Substitutions in a minibinder against Cupin

The target is Cupin: MGHVFRKGEIGRSPGGTLTFEGGRYGADVSFFLLDAEAGHGPKPHTHPYGEVFGLRSGAARFTVGDATVEAGPGDIVVAEPGEPHGFVSLGPDRLDMACIHAHGHMVTEWLPEQT

The starting minibinder: SEDYELFKKIAPEFEELFRKVFKELGDILSDKEIEAIVTEKLAKKYGMTGKELVKFMDDNPPV

Structure prediction before any mutation:
Amino acid sequence: MGHVFRKGEIGRSPGGTLTFEGGRYGADVSFFLLDAEAGHGPKPHTHPYGEVFGLRSGAARFTVGDATVEAGPGDIVVAEPGEPHGFVSLGPDRLDMACIHAHGHMVTEWLPEQT
Amino acid sequence: SEDYELFKKIAPEFEELFRKVFKELGDILSDKEIEAIVTEKLAKKYGMTGKELVKFMDDNPPV
């Protein structure tokens, strides 16, 4: 029988973003359920695995590799292993999207020369 | 980075305090109300406004 993780058991941030690493439970994915207001979003970084972003509401501008793309509800964005990426919530609605890491534990390398 | 190291320090404190307040007041307060309370308390501890802490934590997660 599976386990239900209730919201009191799931990682949570001040903005309401939820975080879950599945590797401890035999699930080979980790994810954020991202909730971000306009103008917020992560600085460029990489993972040694692929990441998939699925937008449910709001809009975001992504930098993925050398490309810049705007995405909205129903769109899917993919960052390949090692591919630099970041995004910013465009507003006016809050950005609601799943950020799915193809690994059970989150591994991130920030781009220290992006200042 | 220093920002990411600070993020890694604050994130578990926020989660722990959220769980504590949720356990005590979750029948009375919404999740958003609890987030606001915890946000203001931790922002004060780290010398920020609540809005500054939200932006910091939205800008530095390992997404």

All structures and binding effects described here are computed predictions, not measurements.

Problem: Binder D59, in helix 3, hydrogen-bonds to the backbone of target G41. Should D59→N go into the affinity-maturation round?

Solution: Optional; predicted binding seems unaffected. Asparagine makes the same hydrogen bond, which suggests that this contact needs no negative charge. The starting sequence remains the incumbent, the best design so far and the basis for the next.

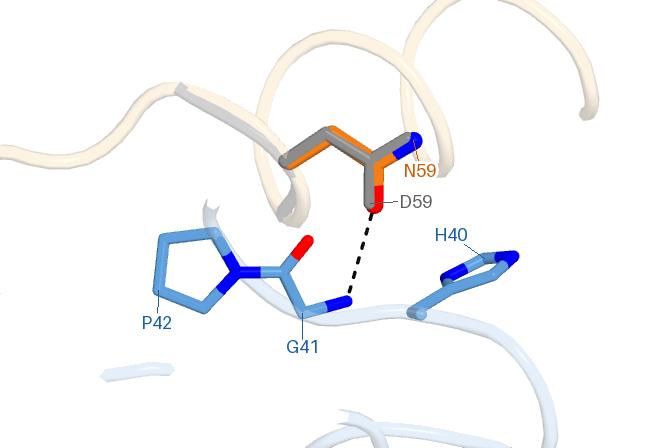
D59→N beside target H40, G41 and P42, with the old side chain gray, the new one orange and target residues blue. Each close-up shows one of several predicted models, with close polar atoms joined by dashes; the text goes by what most predictions agree on, which may be fewer bonds.

Problem: Binder F22, in helix 1, rests against target K7. The binder's terminal V63 sits among target F32, F87 and C99, its backbone hydrogen-bonded to H45, H47 and H85. Does F22→L + V63→I strengthen binding?

Solution: Yes, it strengthens predicted binding, and this design becomes the incumbent. Both new side chains keep their packing partners, although the bond to target H85 is lost. Leucine may fit better against K7, or the larger isoleucine may fill the hydrophobic pocket better; this design cannot separate the two.

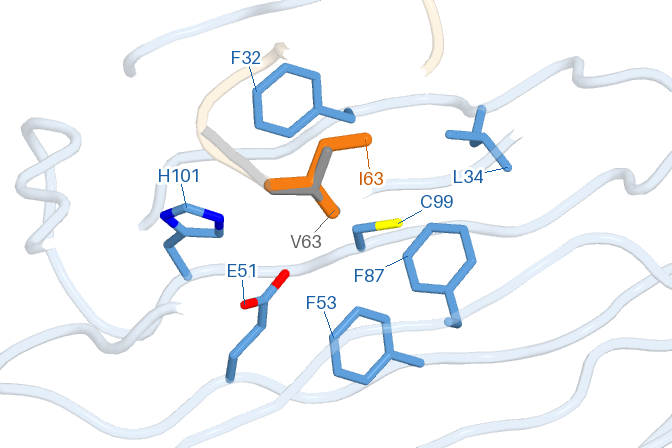
V63→I among target residues including F32, L34, F87 and C99.

Problem: In binder helix 1, F18 lies against target R12 and L22 against target K7. Explain what F18→L + L22→R does to binding.

Solution: It impairs modelled binding, so the incumbent stays. L18 only grazes target R12, R22 brings a positive charge near that arginine, and binder D31 loses its salt bridge to it. Repulsion and reduced packing may both contribute.

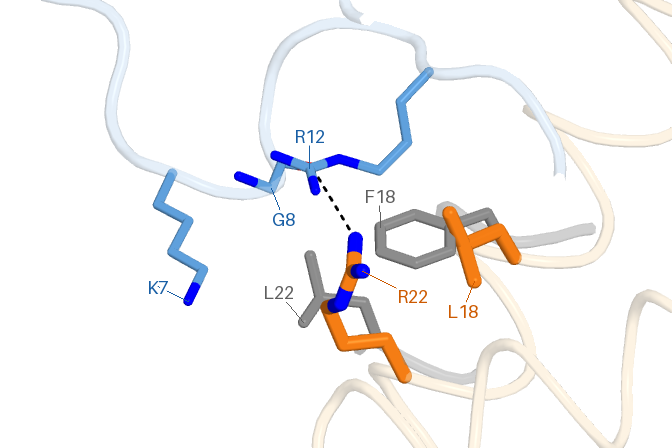
F18→L + L22→R near target K7, G8 and R12.

Problem: In the incumbent, binder D59 still hydrogen-bonds to the backbone of target G41. Should D59→N go into affinity maturation on this background?

Solution: Optional; computed binding again seems unaffected, and D59 is retained. N59 keeps the bond. Elsewhere, binder D3 gains a salt bridge to target K43, while binder K55 loses its hydrogen bond to target G39.

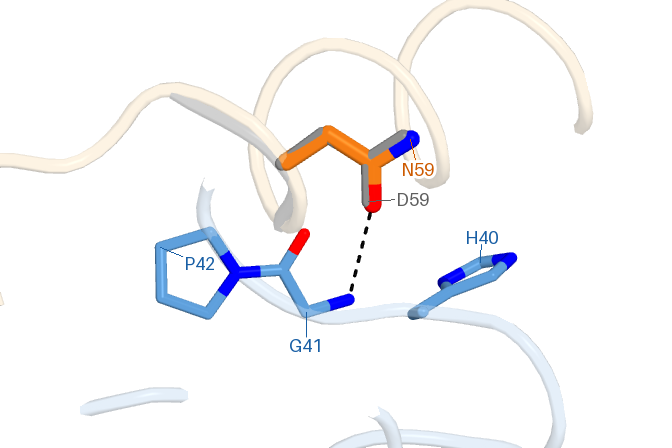
D59→N next to target H40, G41 and P42.

Problem: Binder N60, at the end of helix 3, only brushes target W110. Does N60→F strengthen binding?

Solution: No, predicted binding stays about the same, and the incumbent stands. Phenylalanine also makes only glancing contact with W110, so the aromatic rings apparently do not pack usefully.

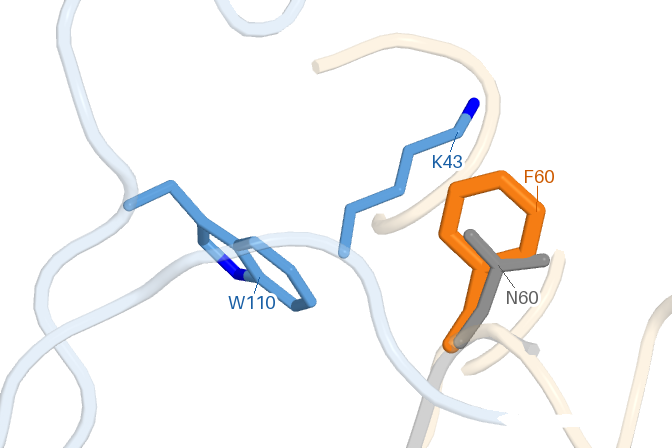
N60→F near target K43 and W110.

Problem: Binder F18 leans on target R12, while binder I63 occupies the pocket of target F32, F87 and C99. Explain what F18→L + I63→V does to binding.

Solution: It is predicted to impair binding and is dropped. Both positions keep their packing partners, but the binder's tail loses backbone hydrogen bonds to target H45 and T108, and binder K32 loses its salt bridge to target D35. Smaller side chains may fit less snugly, though neither can be blamed alone.

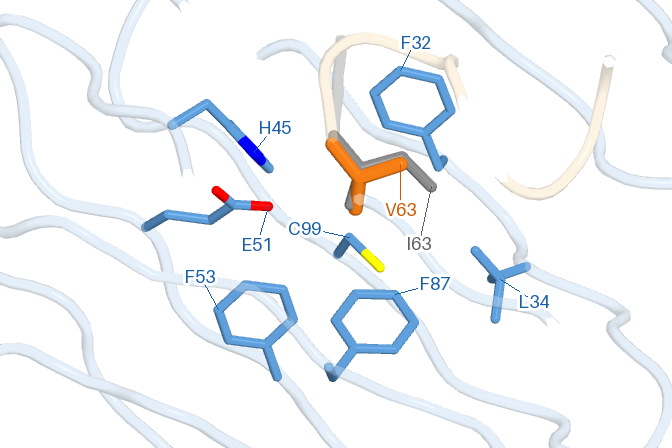
I63→V with target residues including F32, H45, F87 and C99.

Problem: Binder F14, in helix 1, covers target R12, S13 and P14. Binder D31, in helix 2, forms salt bridges with target K7 and R12. Should F14→E + D31→P go into the affinity-maturation round?

Solution: No; it seems to undermine predicted binding. E14 scarcely reaches target R12, and P31 touches target G8 in place of the salt bridges. Binder F18 also shifts off R12. Losing aromatic cover and charge pairing together is a plausible cause.

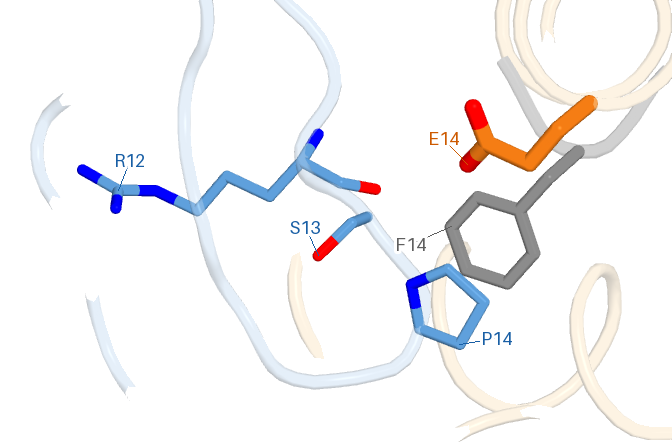
F14→E beside target R12, S13 and P14.

Problem: Binder D59 offers a small polar side chain to the backbone of target G41. Does D59→W strengthen binding?

Solution: No, modelled binding gets weaker, so D59 stays. Tryptophan lies against target P42 and K43 and makes a backbone-to-backbone hydrogen bond with K43. However, the G41 bond disappears, as do the tail's bonds to target T108 and H47. The added bulk may disturb how the tail sits.

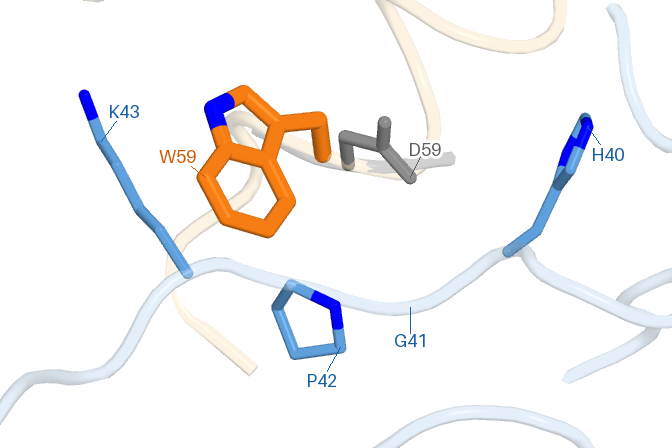
D59→W with target H40, G41, P42 and K43.

Problem: Binder K32, in helix 2, forms a salt bridge with target D35. Binder K55, in helix 3, touches target H40 and hydrogen-bonds to the backbone of G39. Explain what K32→L + K55→N does to binding.

Solution: It greatly impairs predicted binding, and both lysines are kept. L32 finds no stable partner. N55 hydrogen-bonds to target H40, but binder D58 and D59 lose their bonds to H40 and G41, and binder E35 shifts toward target G15 and G16. The lost salt bridge and the rearranged polar network could both matter.

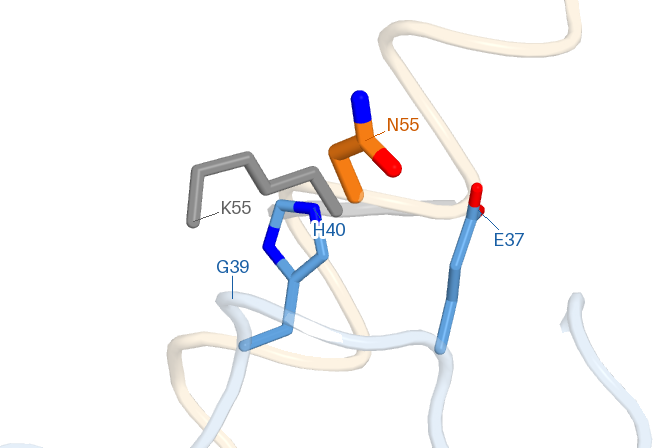
K55→N near target E37, G39 and H40.

Problem: Binder S1, at the N-terminus, has no lasting target contact, and binder E15, in helix 1, rests on target G11. Should S1→D + E15→D go into the affinity-maturation round?

Solution: No; the pair seems to undermine computed binding. D1 still has no steady partner, while D15 keeps the contact with target G11 and adds a hydrogen bond to the backbone of R12. These contacts do not explain the decline.

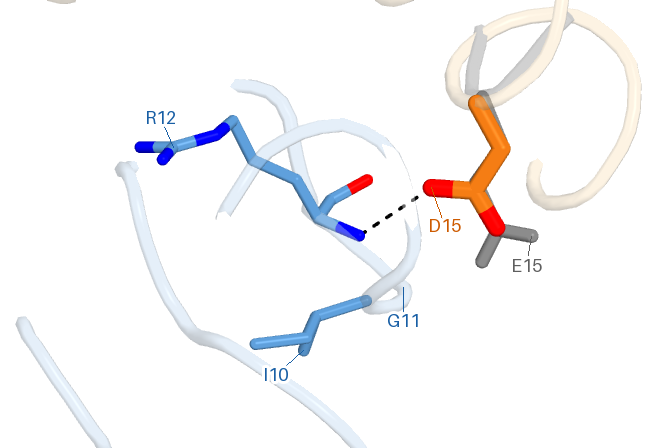
E15→D beside target I10, G11 and R12.

Problem: Binder S1 makes no steady contact with the target. Does S1→Q alone strengthen binding?

Solution: No, predicted binding gets weaker, and serine stays. Q1 reaches target W110, and binder D3 gains a salt bridge to target K43. The cause is unclear, but added contacts evidently do not guarantee a better design.

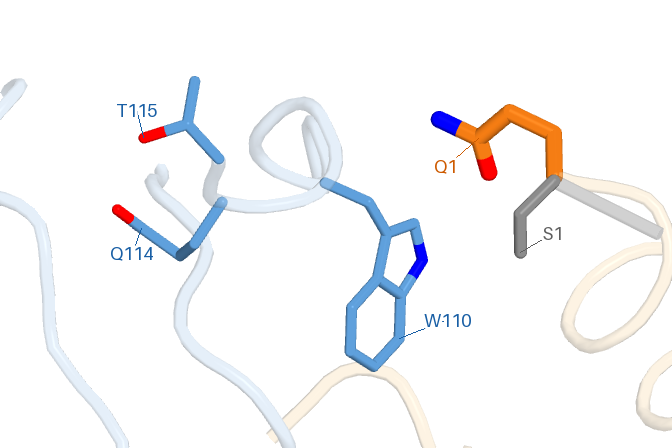
S1→Q near target W110, Q114 and T115.

Problem: Binder E15 touches target G11, and binder D59 bonds to the backbone of target G41. Explain what E15→F + D59→G does to binding.

Solution: It is predicted to impair binding severely and is discarded. The binder cannot be placed reliably, so its new contacts are unknown. Glycine removes a hydrogen-bonding side chain and may loosen helix 3, but the bulky phenylalanine could also be responsible.

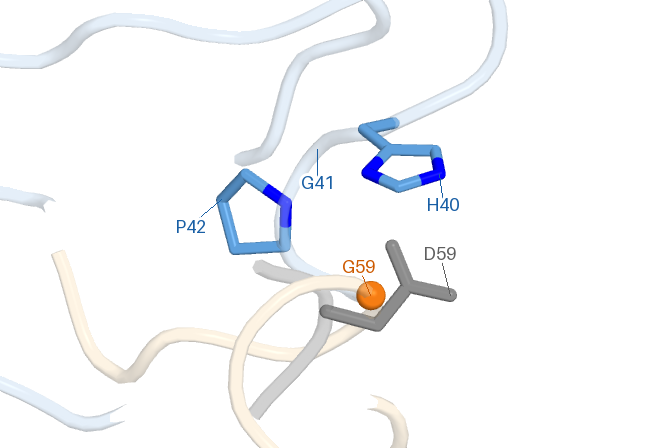
D59→G with target H40, G41 and P42.

Problem: Binder L22 lies against target K7, and binder M57, in helix 3, against target P14. Should L22→Y + M57→V go into the affinity-maturation round?

Solution: No; it seems to undermine modelled binding badly. Y22 contacts target G8 instead of K7, and binder R19 loses its own contact with G8. V57 still meets target P14, but valine is shorter and less suited to a helix than methionine. Either change could account for the loss.

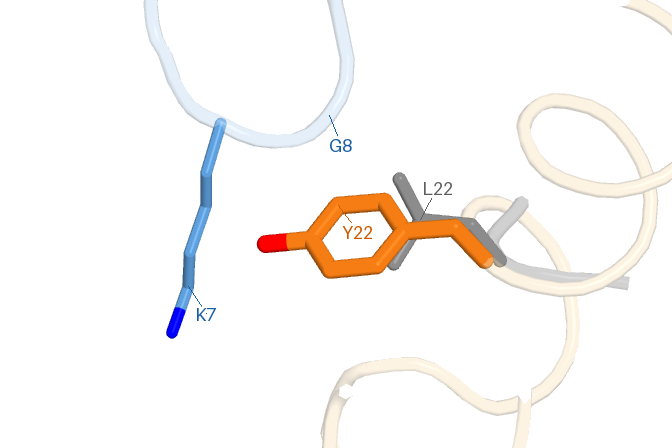
L22→Y beside target K7 and G8.

Problem: Binder F14 spans target R12 to P14, while binder D58, in helix 3, touches and hydrogen-bonds to target H40. Does F14→K + D58→E strengthen binding?

Solution: No, predicted binding gets much weaker, and the incumbent holds. No trustworthy bound arrangement emerges. Lysine would replace an aromatic ring with positive charge near target R12, and glutamate may be too long for the H40 bond, but both explanations are conjecture.

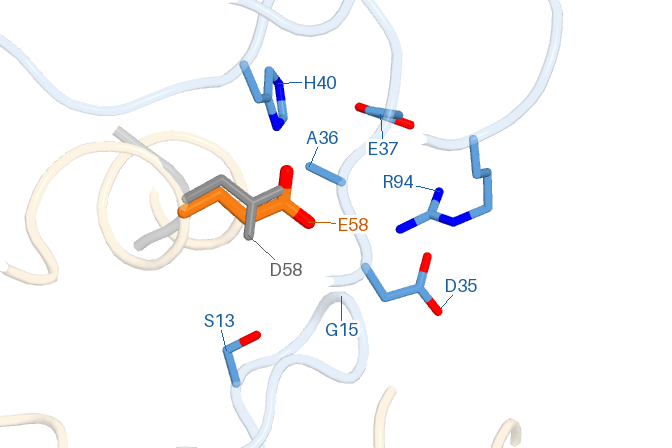
D58→E with target residues including D35, E37, H40 and R94.

Problem: Binder K55 rests on target H40 and bonds to the backbone of G39. Explain what K55→E does to binding.

Solution: It impairs computed binding and is not kept. E55 still touches target H40, but loses the G39 bond and puts negative charge near target E37, which probably repels it. Binder D58 also loses its bond to H40, as in the design containing K55→N, suggesting that lysine helps organize this patch.

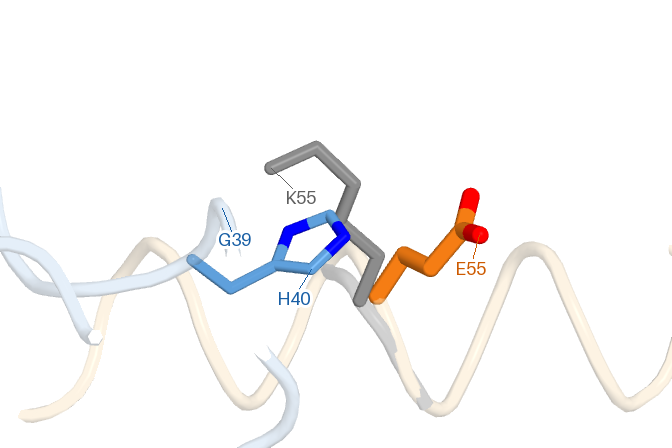
K55→E next to target G39 and H40.

Problem: Binder M57 presses against target P14 from within helix 3. Should M57→P go into the affinity-maturation round?

Solution: No; it seems to undermine predicted binding severely. The binder's position on the target becomes uncertain. Proline lacks the backbone amide hydrogen that a helix needs, so it probably distorts the segment carrying binder K55, D58 and D59.

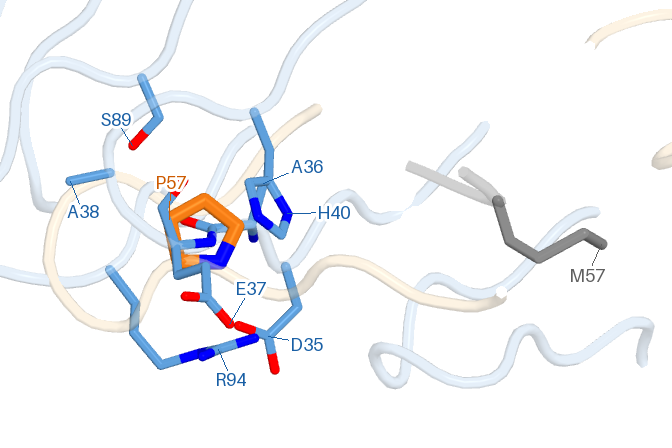
M57→P laid onto the earlier design's pose, with target residues including D35, E37, H40 and R94.

Problem: Binder L53, also in helix 3, contacts target P14. Does L53→F strengthen binding?

Solution: Yes, it strengthens modelled binding, and this design becomes the incumbent. Binder F53 still lies against target P14, and the favorable packing of aromatic rings on proline is a likely reason for the gain. Binder K32 adds a hydrogen bond to the backbone of target G15, while binder V54 loses contact with P14.

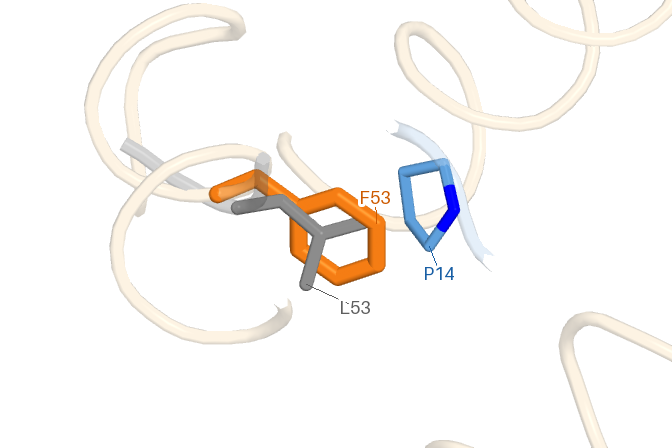
L53→F beside target P14.

Problem: Binder I63 sits among target F32, F87 and C99, its backbone bonded to H45 and H47. Explain what I63→V alone does to binding.

Solution: It leaves predicted binding essentially unchanged, so I63 stays. Valine keeps those contacts, touches target L34 and regains the bond to H85. The pocket seems to accept either residue. This hints that F22→L drove the earlier paired gain and F18→L the earlier paired loss, although the background has since changed.

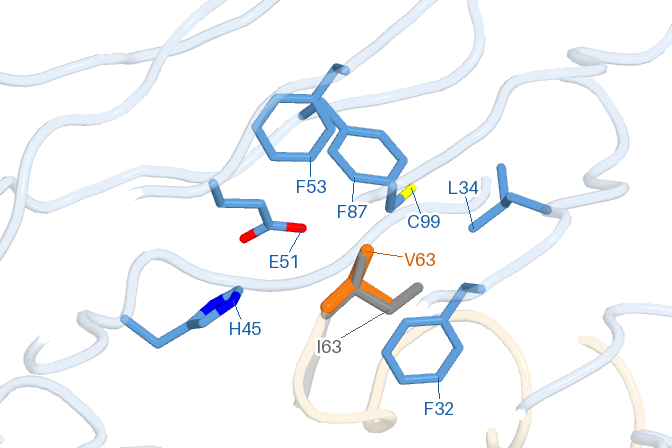
I63→V among target residues including F32, L34, H45, F87 and C99.

Problem: Binder P61, in the C-terminal loop, touches target F32. Should P61→M go into the affinity-maturation round?

Solution: Yes; it seems to boost predicted binding, giving a new incumbent. M61 keeps contact with target F32 and also reaches T17, while binder I63 now touches target L34. The longer, flexible side chain probably covers more of these strands.

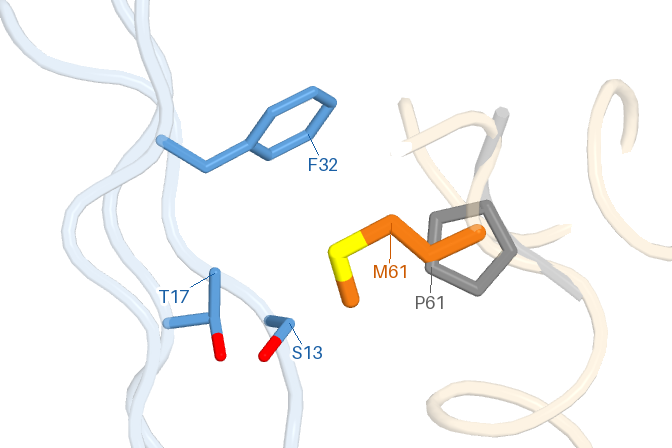
P61→M with target S13, T17 and F32.

The best design overall carries F22→L + L53→F + P61→M + V63→I. It is predicted to bind far better than the starting minibinder, through a confidently modelled interface.

Its sequence: SEDYELFKKIAPEFEELFRKVLKELGDILSDKEIEAIVTEKLAKKYGMTGKEFVKFMDDNMPI

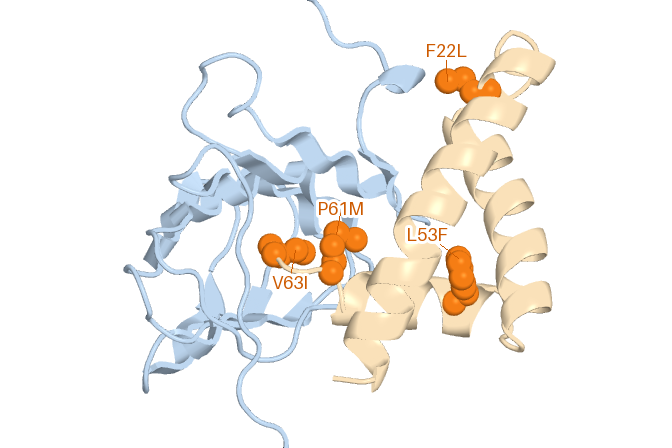
The whole final complex, with the target pale blue, the binder pale orange and the side chains that differ from the start as orange spheres.

The predictions favor a binder that surrounds target P14 with nonpolar side chains: phenylalanine at binder positions 14 and 53, with V54 and M57 alongside. Against the positively charged target K7 and R12, they favor keeping the binder's acidic D31 and E35, with F18 and L22 supplying packing. The evidence for positions 14, 18, 22 and 31 comes from paired substitutions, and that for 35 and 54 from contacts alone.

Along the target loop from G39 to G41, the favored binder residues are polar: lysine at 55, the original aspartate at 58, and aspartate or asparagine at 59. Binder K32 supplies a positive partner for target D35. In the tail, the predictions favor methionine at 61 against target T17 and F32, and isoleucine or valine at 63 in the hydrophobic pocket, with its backbone bonded to the target's histidines.

They disfavor proline within helix 3, negative charge at binder position 55, tryptophan at 59 and, less certainly, positive charge near target R12. Reaching toward target W110 from binder position 1 or 60 brings no predicted benefit with the residues tried.